Scientist: The target is a Rap1a/Tai family immunity protein from the Burkholderia cepacia complex, and the binder is a 70-residue minibinder.

The target sequence is MKRLLVSAMTATVCAQALAADGNELYGWLTSADPMTQMRALGYVQGVLDQDHFSGEAEKFLVAKGAPASPMKHVCRPNGQTGQQIVDIVRRELEQHPEDRTEPGAQIVWSAFVTAFPCRS

The starting binder is SPFALLSKRRLIRVMEVPVEHLRESGRDPELLRRAEAILDRLERDPDDDPADRREGADIVQAIFRVLESD

Backbone model:
């Protein structure tokens, strides 16, 4: 049965190194299951929390003499709800289905940094 | 520019928002003209030209600098 060995040797082509892409995130965001919806919220909030921490850490390092980074960070207004945050990401993925193969963290960051840039 | 890490397709989508903000602001007509030109070139060219992608990424960065300044 030599043909079975050839079929079995077809490896999974894409190793997802770490994180969900936009397809997985969109699937979570549009699920009818409340637990899956909470997974989406946790993912998006996690990306935004890491961006906030990175921005604060960068300010601290610059204050201690490190050179300024060209990195742009998100400056969300106070009082955004989890639902508003999720809705922004869902709309982005709905309007641009061709972008769903991009990393989820990249989609979240780039959507929010353009919508809520920091003022100098 | 951190926007250089985006794919061409994603860069085009991300550029649309700051370009519109710059247009509405009226603050830098020359930068706006350059931004519109590179965006049109990225949209029309089927190839992924790294130099064009780098220019687009640098222009997005420049737009943010203009919009962030008083």
């Amino acid at each position: 049965m030599k043909r079975l060995l050839v079929s079995a040797m077809t490896a999974t082509v894409c190793a997802q190194a770490l994180a969900a892409d936009g397809n997985e995130l969109y699937g979570w965001l549009t699920s009818a299951d409340p637990m899956t919806q909470m997974r989406a919220l946790g993912y998006v909030q996690g990306v935004l929390d890491q961006d906030h921490f990175s921005g604060e850490a960068e300010k601290f390092l610059v204050a201690k003499g490190a050179p300024a980074s060209p990195m742009k960070h998100v400056c969300r207004p106070n009082g955004q709800t989890g639902q508003q945050i999720v809705d922004i990401v869902r709309r982005e993925l709905e309007q641009h289905p061709e972008d769903r193969t991009e990393p989820g963290a990249q989609i979240v960051w780039s959507a929010f940094v353009t919508a809520f840039p920091c003022r100098s | 520019s951190p926007f250089a890490l985006l794919s061409k397709r994603r860069l085009i989508r991300v550029m649309e928002v700051p370009v519109e903000h710059l247009r509405e602001s009226g603050r830098d007509p020359e930068l706006l003209r350059r931004a519109e030109a590179i965006l049109d070139r990225l949209e029309r060219d089927p190839d992924d030209d790294p130099a064009d992608r780098r220019e687009g990424a640098d222009i997005v960065q420049a737009i943010f600098r203009v919009l962030e300044s008083d």

What does the site look like?

Colleague: It spans helices and loops of the target, with an acidic patch at Glu92, Glu98, Asp99 and Glu102, a more hydrophobic stretch around Trp109, Val113 and Pro117, a loop from Ser69 to His73, and a tail ending at Ser120. All the structures and outcomes here are computed predictions, with no experimental measurement behind them.

Scientist: What happens with Leu67→Asp in the binder?

Colleague: Predicted binding is weaker, so the starting design remains the running best. Leu67, in helix 3, only grazes target Arg119, yet the aspartate variant cannot be placed reliably on the target. So faint a contact does not explain the loss.

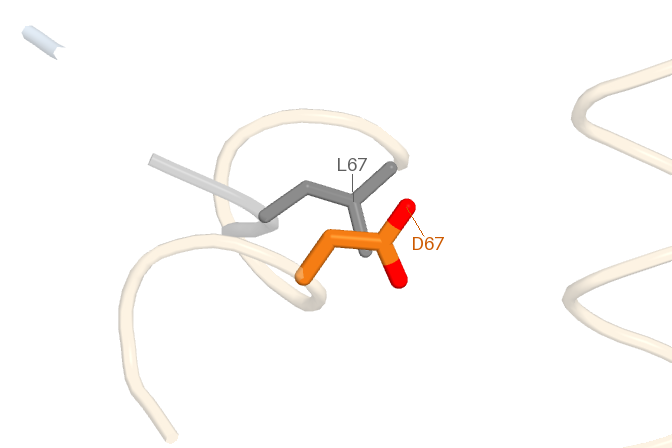
Leu67→Asp is shown with the old side chain gray and the new one orange; target residues, blue in close-ups, are too distant to appear here. Only one of the repeated predictions is pictured each time, with dashes for its possible hydrogen bonds; the text goes by what most predictions agree on, which may be fewer bonds.

Scientist: And next door, Glu68→Leu?

Colleague: That variant ranks lower. Binder Glu68 forms a salt bridge with target Lys72 and backbone hydrogen bonds with Ser120. Leucine cannot supply the charge, which may matter, but its binding geometry is too uncertain to tell.

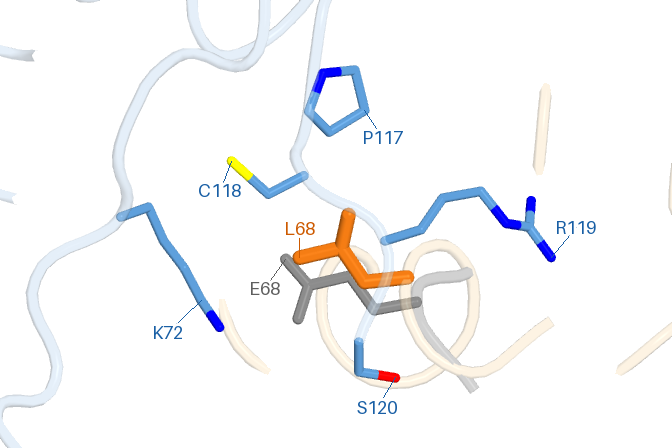
Glu68→Leu is laid onto the earlier pose, beside target Lys72 and Pro117 through Ser120.

Scientist: What does a larger ring do, Phe64→Trp?

Colleague: It is predicted to be tolerated, with little change in rank. In helix 3, Phe64 lies against target Lys72, Thr114 and Pro117; tryptophan keeps Lys72 and Pro117. Gains and losses elsewhere may balance out, and phenylalanine stays.

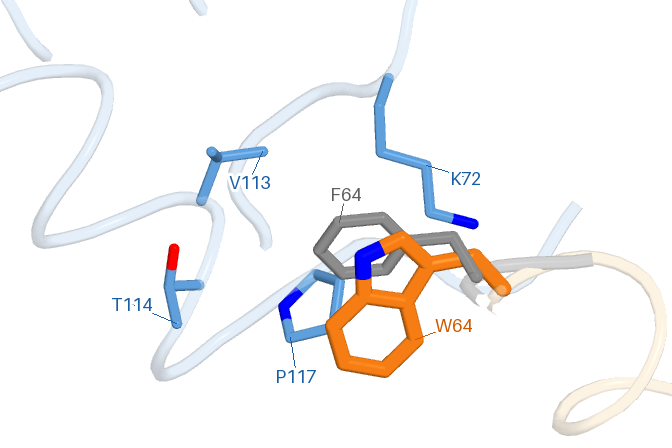
Phe64→Trp appears with target Lys72, Val113, Thr114 and Pro117.

Scientist: How about Arg13→Leu, in helix 1?

Colleague: Computed binding goes down. Binder Arg13 rests against target His96, hydrogen-bonds to it and forms a salt bridge with Glu98. The variant has no dependable pose, plausibly because leucine offers this polar patch neither charge nor hydrogen bonds.

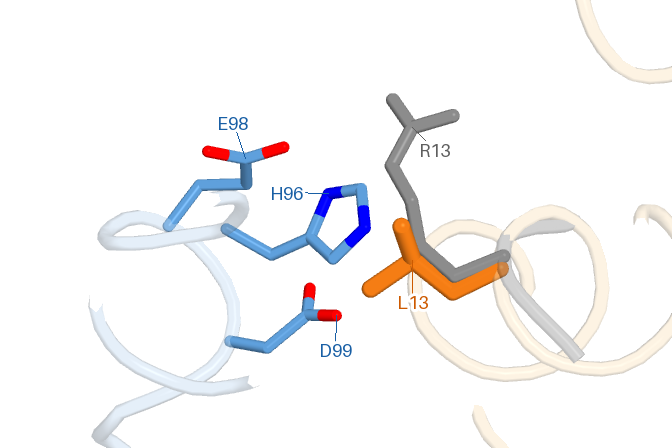
Arg13→Leu is overlaid on the earlier pose near target His96, Glu98 and Asp99.

Scientist: Further along that helix, what about Pro18→His?

Colleague: Predicted binding is much stronger, and this becomes the running best. Proline touches target Thr114, whereas histidine lies against Val113 and Pro117. Binder Phe3 also gains target His73, and binder Leu6 gains Trp109 and Ser110, although binder Pro2 and Phe64 lose some packing. Proline lacks the backbone NH that helices use for hydrogen bonding, so the benefit may come from a more regular helix as well as the new ring.

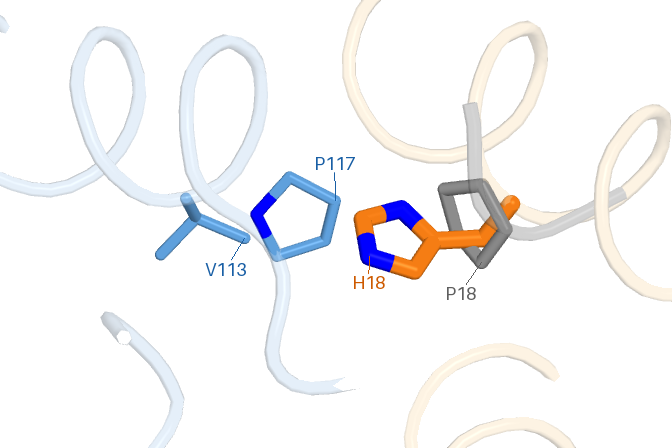
Pro18→His is shown with target Val113 and Pro117, the old binder laid onto the new pose.

Scientist: With His18 in place, what does Phe3→Tyr/Leu5→Ile do?

Colleague: It ranks far lower. In the binder's opening loop, Tyr3 adds a hydrogen bond to target His73 and keeps Trp109, but loses Val113. Ile5 only brushes target Gln106, where Leu5 makes a backbone hydrogen bond. Binder His18 also loses its packing, which suggests a disturbance beyond the loop, though neither mutation can be blamed alone.

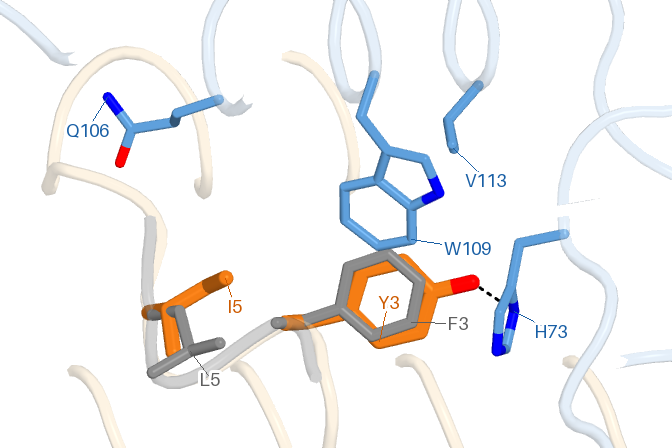
Phe3→Tyr/Leu5→Ile appears with target His73, Gln106, Trp109 and Val113.

Scientist: How does Glu68→Trp fare?

Colleague: It is predicted to destabilize the complex. In the running best, binder Glu68 now lies against target Cys118. Tryptophan keeps that contact and adds Arg119, so the contacts alone do not account for the decline.

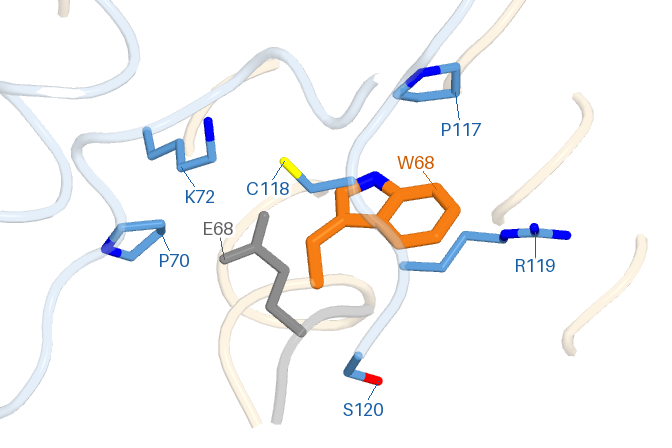
Glu68→Trp is drawn with target Pro70, Lys72 and Pro117 through Ser120.

Scientist: And Arg13→Tyr/Gln61→Ile?

Colleague: Computed binding goes down sharply, and no trustworthy pose emerges. Binder Arg13 now pairs with both Glu98 and Asp99 of the target, while Gln61, in binder helix 3, hydrogen-bonds to target His73 and the Pro70 backbone. Tyrosine lacks the charge and isoleucine the amide, so two polar anchors are probably compromised together.

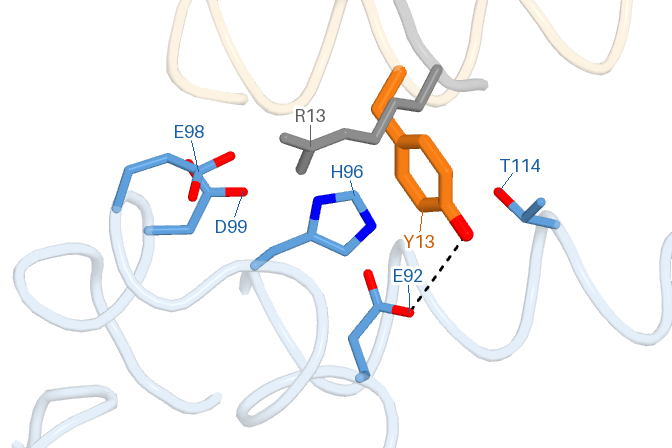
Arg13→Tyr is shown among target Glu92, His96, Glu98, Asp99 and Thr114.

Scientist: What if the charge is kept, with Arg13→Lys?

Colleague: Predicted binding is still weaker. Lysine merely skims target Thr114, giving up arginine's contacts with His96, Glu98 and Asp99. Binder Arg9 also loses its hold on target Glu98 and Glu102, though binder Arg10 picks up Glu102. Charge alone seems insufficient; arginine's reach and flat, hydrogen-bonding guanidinium group probably matter.

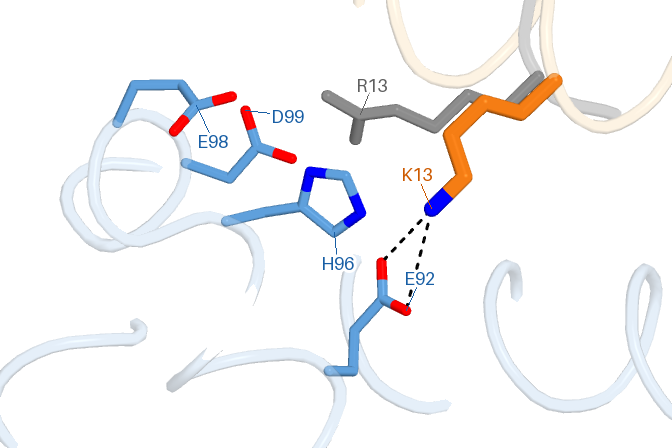
Arg13→Lys appears beside target Glu92, His96, Glu98 and Asp99.

Scientist: What comes of His21→Trp?

Colleague: The variant ranks lower. Either ring at this helix 1 position rests on target Pro117 and Arg119, so the extra bulk finds no new partner. Binder His18 loses its contact with target Val113, which may be the cost.

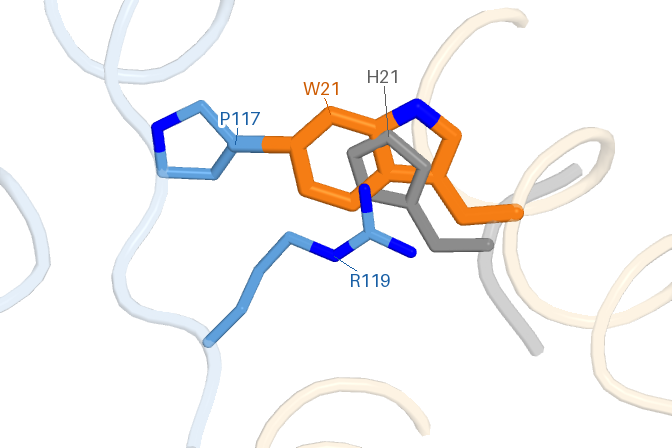
His21→Trp is drawn with target Pro117 and Arg119.

Scientist: And His21→Arg?

Colleague: It is predicted to be highly advantageous, and Arg21 joins His18 in the running best. Arginine keeps the packing against target Pro117 and trades the Arg119 contact for a hydrogen bond to the Cys118 backbone. Binder His18 gains a hydrogen bond to the target's Val113 backbone, and binder Phe64 regains Pro117, while binder Glu68 leaves Cys118. A long side chain with a donor tip seems to suit this tail, since it can lie along the proline and still reach the backbone.

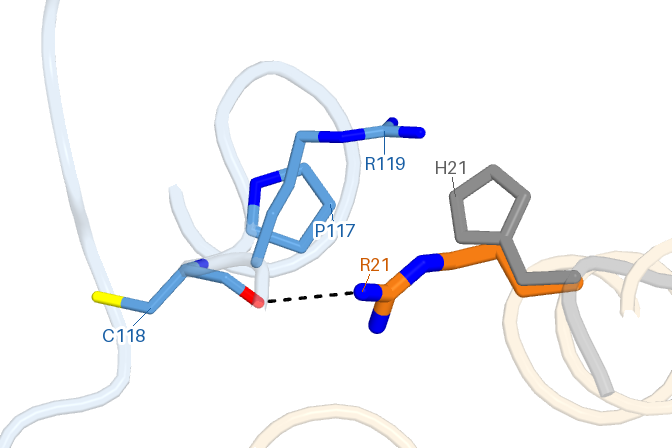
His21→Arg is shown with target Pro117, Cys118 and Arg119.

Scientist: On that background, what does Glu68→Tyr do?

Colleague: Predicted binding is much weaker. Binder Glu68 now touches target Pro70, while tyrosine lies against Cys118, Arg119 and Ser120. Binder Arg21 loses its hydrogen bond to the target backbone, and binder Phe64 loses target Val113 and Pro117. The ring may engage the tail at the expense of more useful contacts.

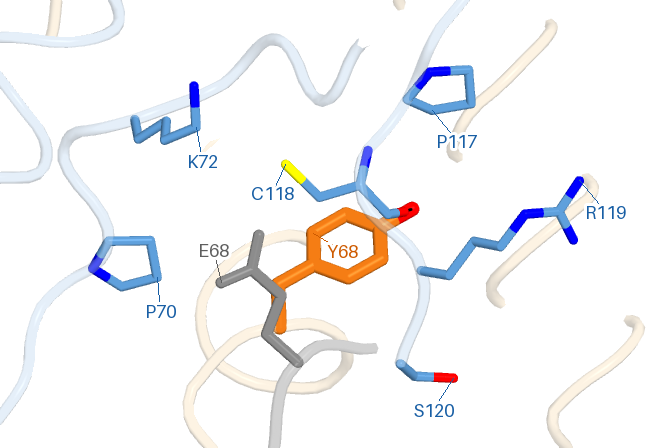
Glu68→Tyr appears with target Pro70, Lys72 and Pro117 through Ser120.

Scientist: How about Arg9→Asp/Arg13→Gln?

Colleague: The pair is predicted to be severely damaging, and the binder's placement becomes uncertain. In helix 1, Arg9 forms salt bridges with target Asp99 and Glu102, and Arg13 with Glu98 and Asp99. Removing both positive charges and adding a negative one probably spoils the match to the acidic patch, though the two effects cannot be separated.

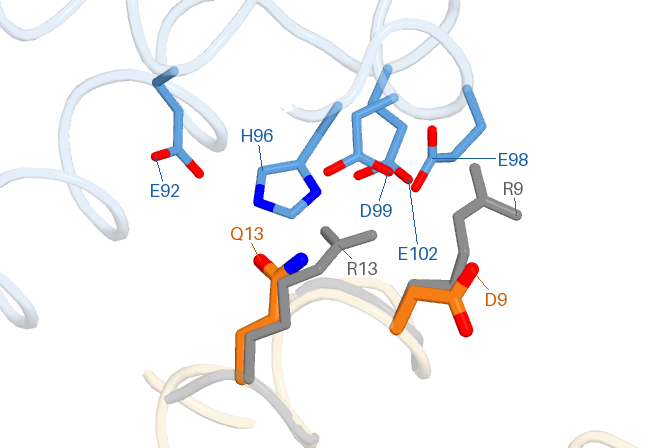
Arg9→Asp/Arg13→Gln is laid onto the earlier pose near target Glu92, His96, Glu98, Asp99 and Glu102.

Scientist: What happens with Leu5→Gly/Glu68→Met?

Colleague: Computed binding goes up, and both mutations enter the running best. Gly5 preserves the backbone hydrogen bond to target Gln106, which needs no side chain. Met68 keeps target Pro70 and adds Cys118 and Arg119, although binder Leu6 and Phe64 give up target Trp109 and Pro70, respectively. Flexible methionine may bridge the target's loop and tail without displacing binder Arg21, but neither mutation is made alone, so the credit belongs to the pair.

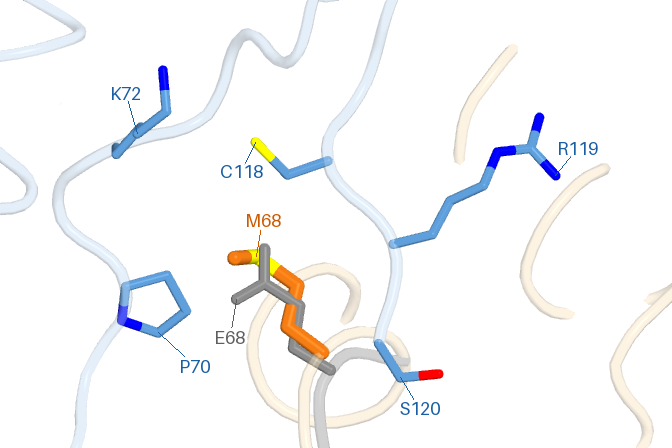
Glu68→Met is shown with target Pro70, Lys72, Cys118, Arg119 and Ser120.

Scientist: And from there, Met68→Pro?

Colleague: That ranks lower. Proline only brushes target Arg119 and Ser120, losing methionine's span from Pro70 to the tail, and binder Gln61 loses a hydrogen bond to target Ser69. Proline is probably too short, and it may also distort the end of helix 3.

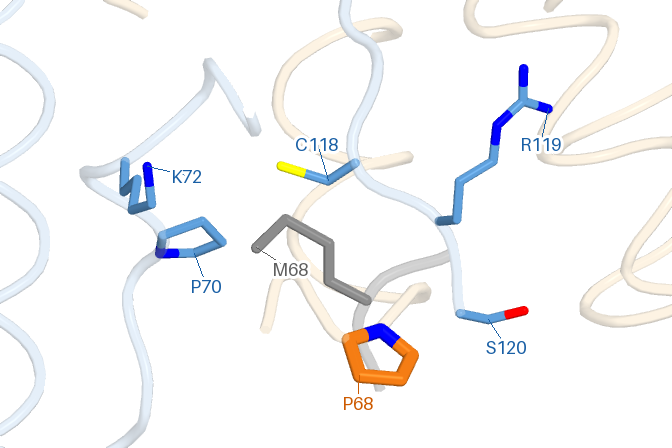
Met68→Pro appears with target Pro70, Lys72, Cys118, Arg119 and Ser120.

Scientist: What does Gln61→Leu do?

Colleague: It is predicted to destabilize the complex. Binder Gln61 hydrogen-bonds to target Ser69, His73 and the backbone of Pro70, whereas leucine makes only glancing contact with Pro70 and His73. The side chains are similar in size, which points to the amide as the useful feature.

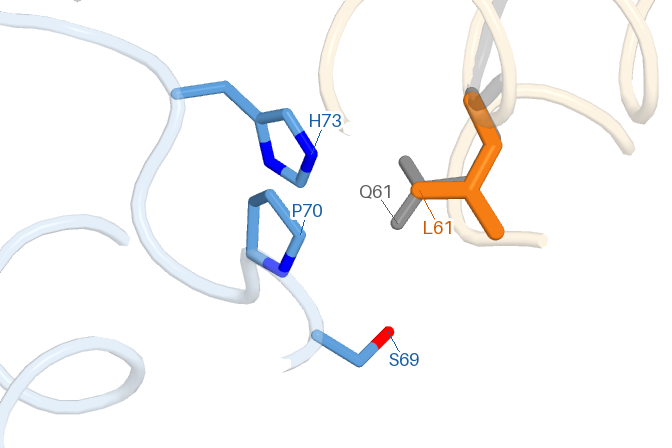
Gln61→Leu is drawn beside target Ser69, Pro70 and His73.

Scientist: And Arg21→Leu/Gln61→Trp?

Colleague: Computed binding goes down steeply. Leu21 still rests on target Pro117 and Trp61 lies against Pro70, but the hydrogen bonds from both positions disappear. Binder His18 also loses its hold on target Val113. Packing apparently cannot replace those polar contacts, though each mutation's share is unknown.

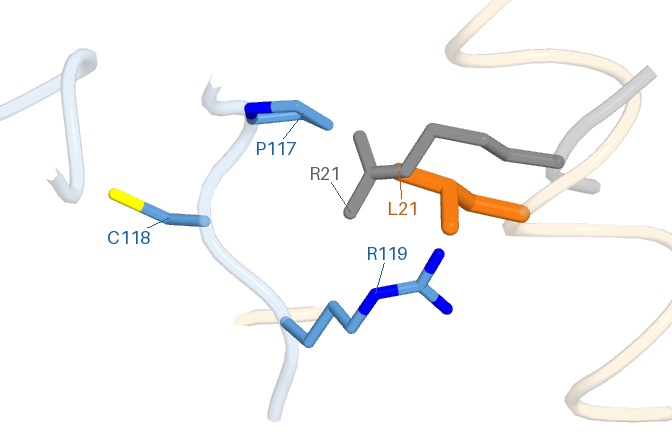
Arg21→Leu is shown with target Pro117, Cys118 and Arg119.

Scientist: How does Arg10→Leu fare?

Colleague: Predicted binding is about unchanged, and the running best keeps arginine. In helix 1, Arg10 forms salt bridges with target Glu92 and Asp99 and a hydrogen bond with Ser110. Leucine instead nestles against target Asp99, Glu102, Gln106 and Ile107, while binder Ser7 gains a backbone hydrogen bond to Gln106. These contacts may offset the lost charge, so a salt bridge need not be indispensable.

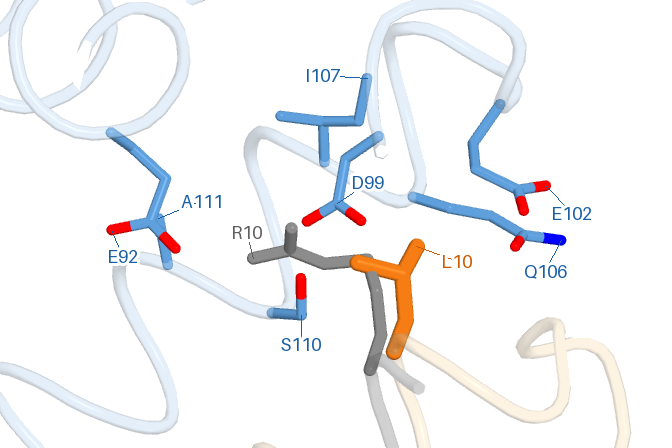
Arg10→Leu appears among target Glu92, Asp99, Glu102, Gln106, Ile107, Ser110 and Ala111.

Scientist: What about Leu6→Pro/Phe64→Leu?

Colleague: The variant ranks far lower. In the opening loop, Leu6 lies against target Gln106 and Ser110, while proline touches Trp109 instead. Leu64 keeps target His73 and adds Pro70, but loses phenylalanine's contacts with Val113 and Pro117. Binder Phe3 and His18 also come away from Val113. Uncovering that hydrophobic spot is a plausible cause, and either mutation could contribute.

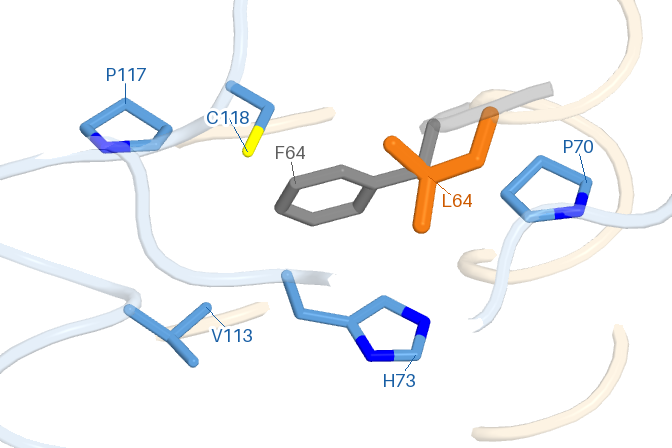
Phe64→Leu is drawn with target Pro70, His73, Val113, Pro117 and Cys118.

Scientist: Which design is best overall?

Colleague: The one carrying Leu5→Gly/Pro18→His/His21→Arg/Glu68→Met. It ranks far higher than the start, and its interface is predicted with confidence.

Its sequence is SPFAGLSKRRLIRVMEVHVERLRESGRDPELLRRAEAILDRLERDPDDDPADRREGADIVQAIFRVLMSD

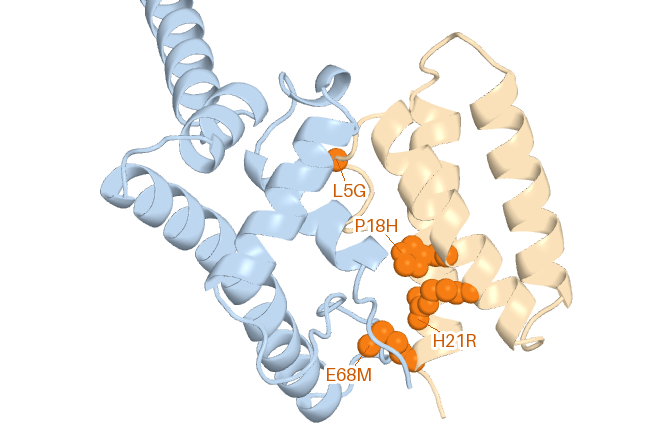
The whole final complex is shown with the target pale blue, the binder pale orange and the side chains that differ from the start as orange spheres.

Scientist: So what does this target want from a binder?

Colleague: At the acidic patch, the predictions favor arginine at binder position 13, where even lysine falls short. Binder Arg9 pairs with the same patch, though its contribution is not isolated, while position 10 also accepts leucine.

Around target Val113 and Pro117, they favor packing combined with hydrogen bonds to the target backbone, supplied by binder His18 and Arg21. Binder Phe3, Leu6 and Phe64 provide hydrophobic cover nearby, with tryptophan tolerated at 64 in the starting design. Facing the target's loop, they favor a hydrogen-bonding glutamine at binder position 61 and a flexible methionine at 68, the latter seen only together with Gly5.

They disfavor aspartate at binder position 67, tryptophan at 21, and leucine, proline, tyrosine or tryptophan at 68. Above all, they favor preserving the polar contacts of positions 13, 21 and 61 and keeping target Val113 covered, since added packing that disturbs these tends to accompany weaker predicted binding.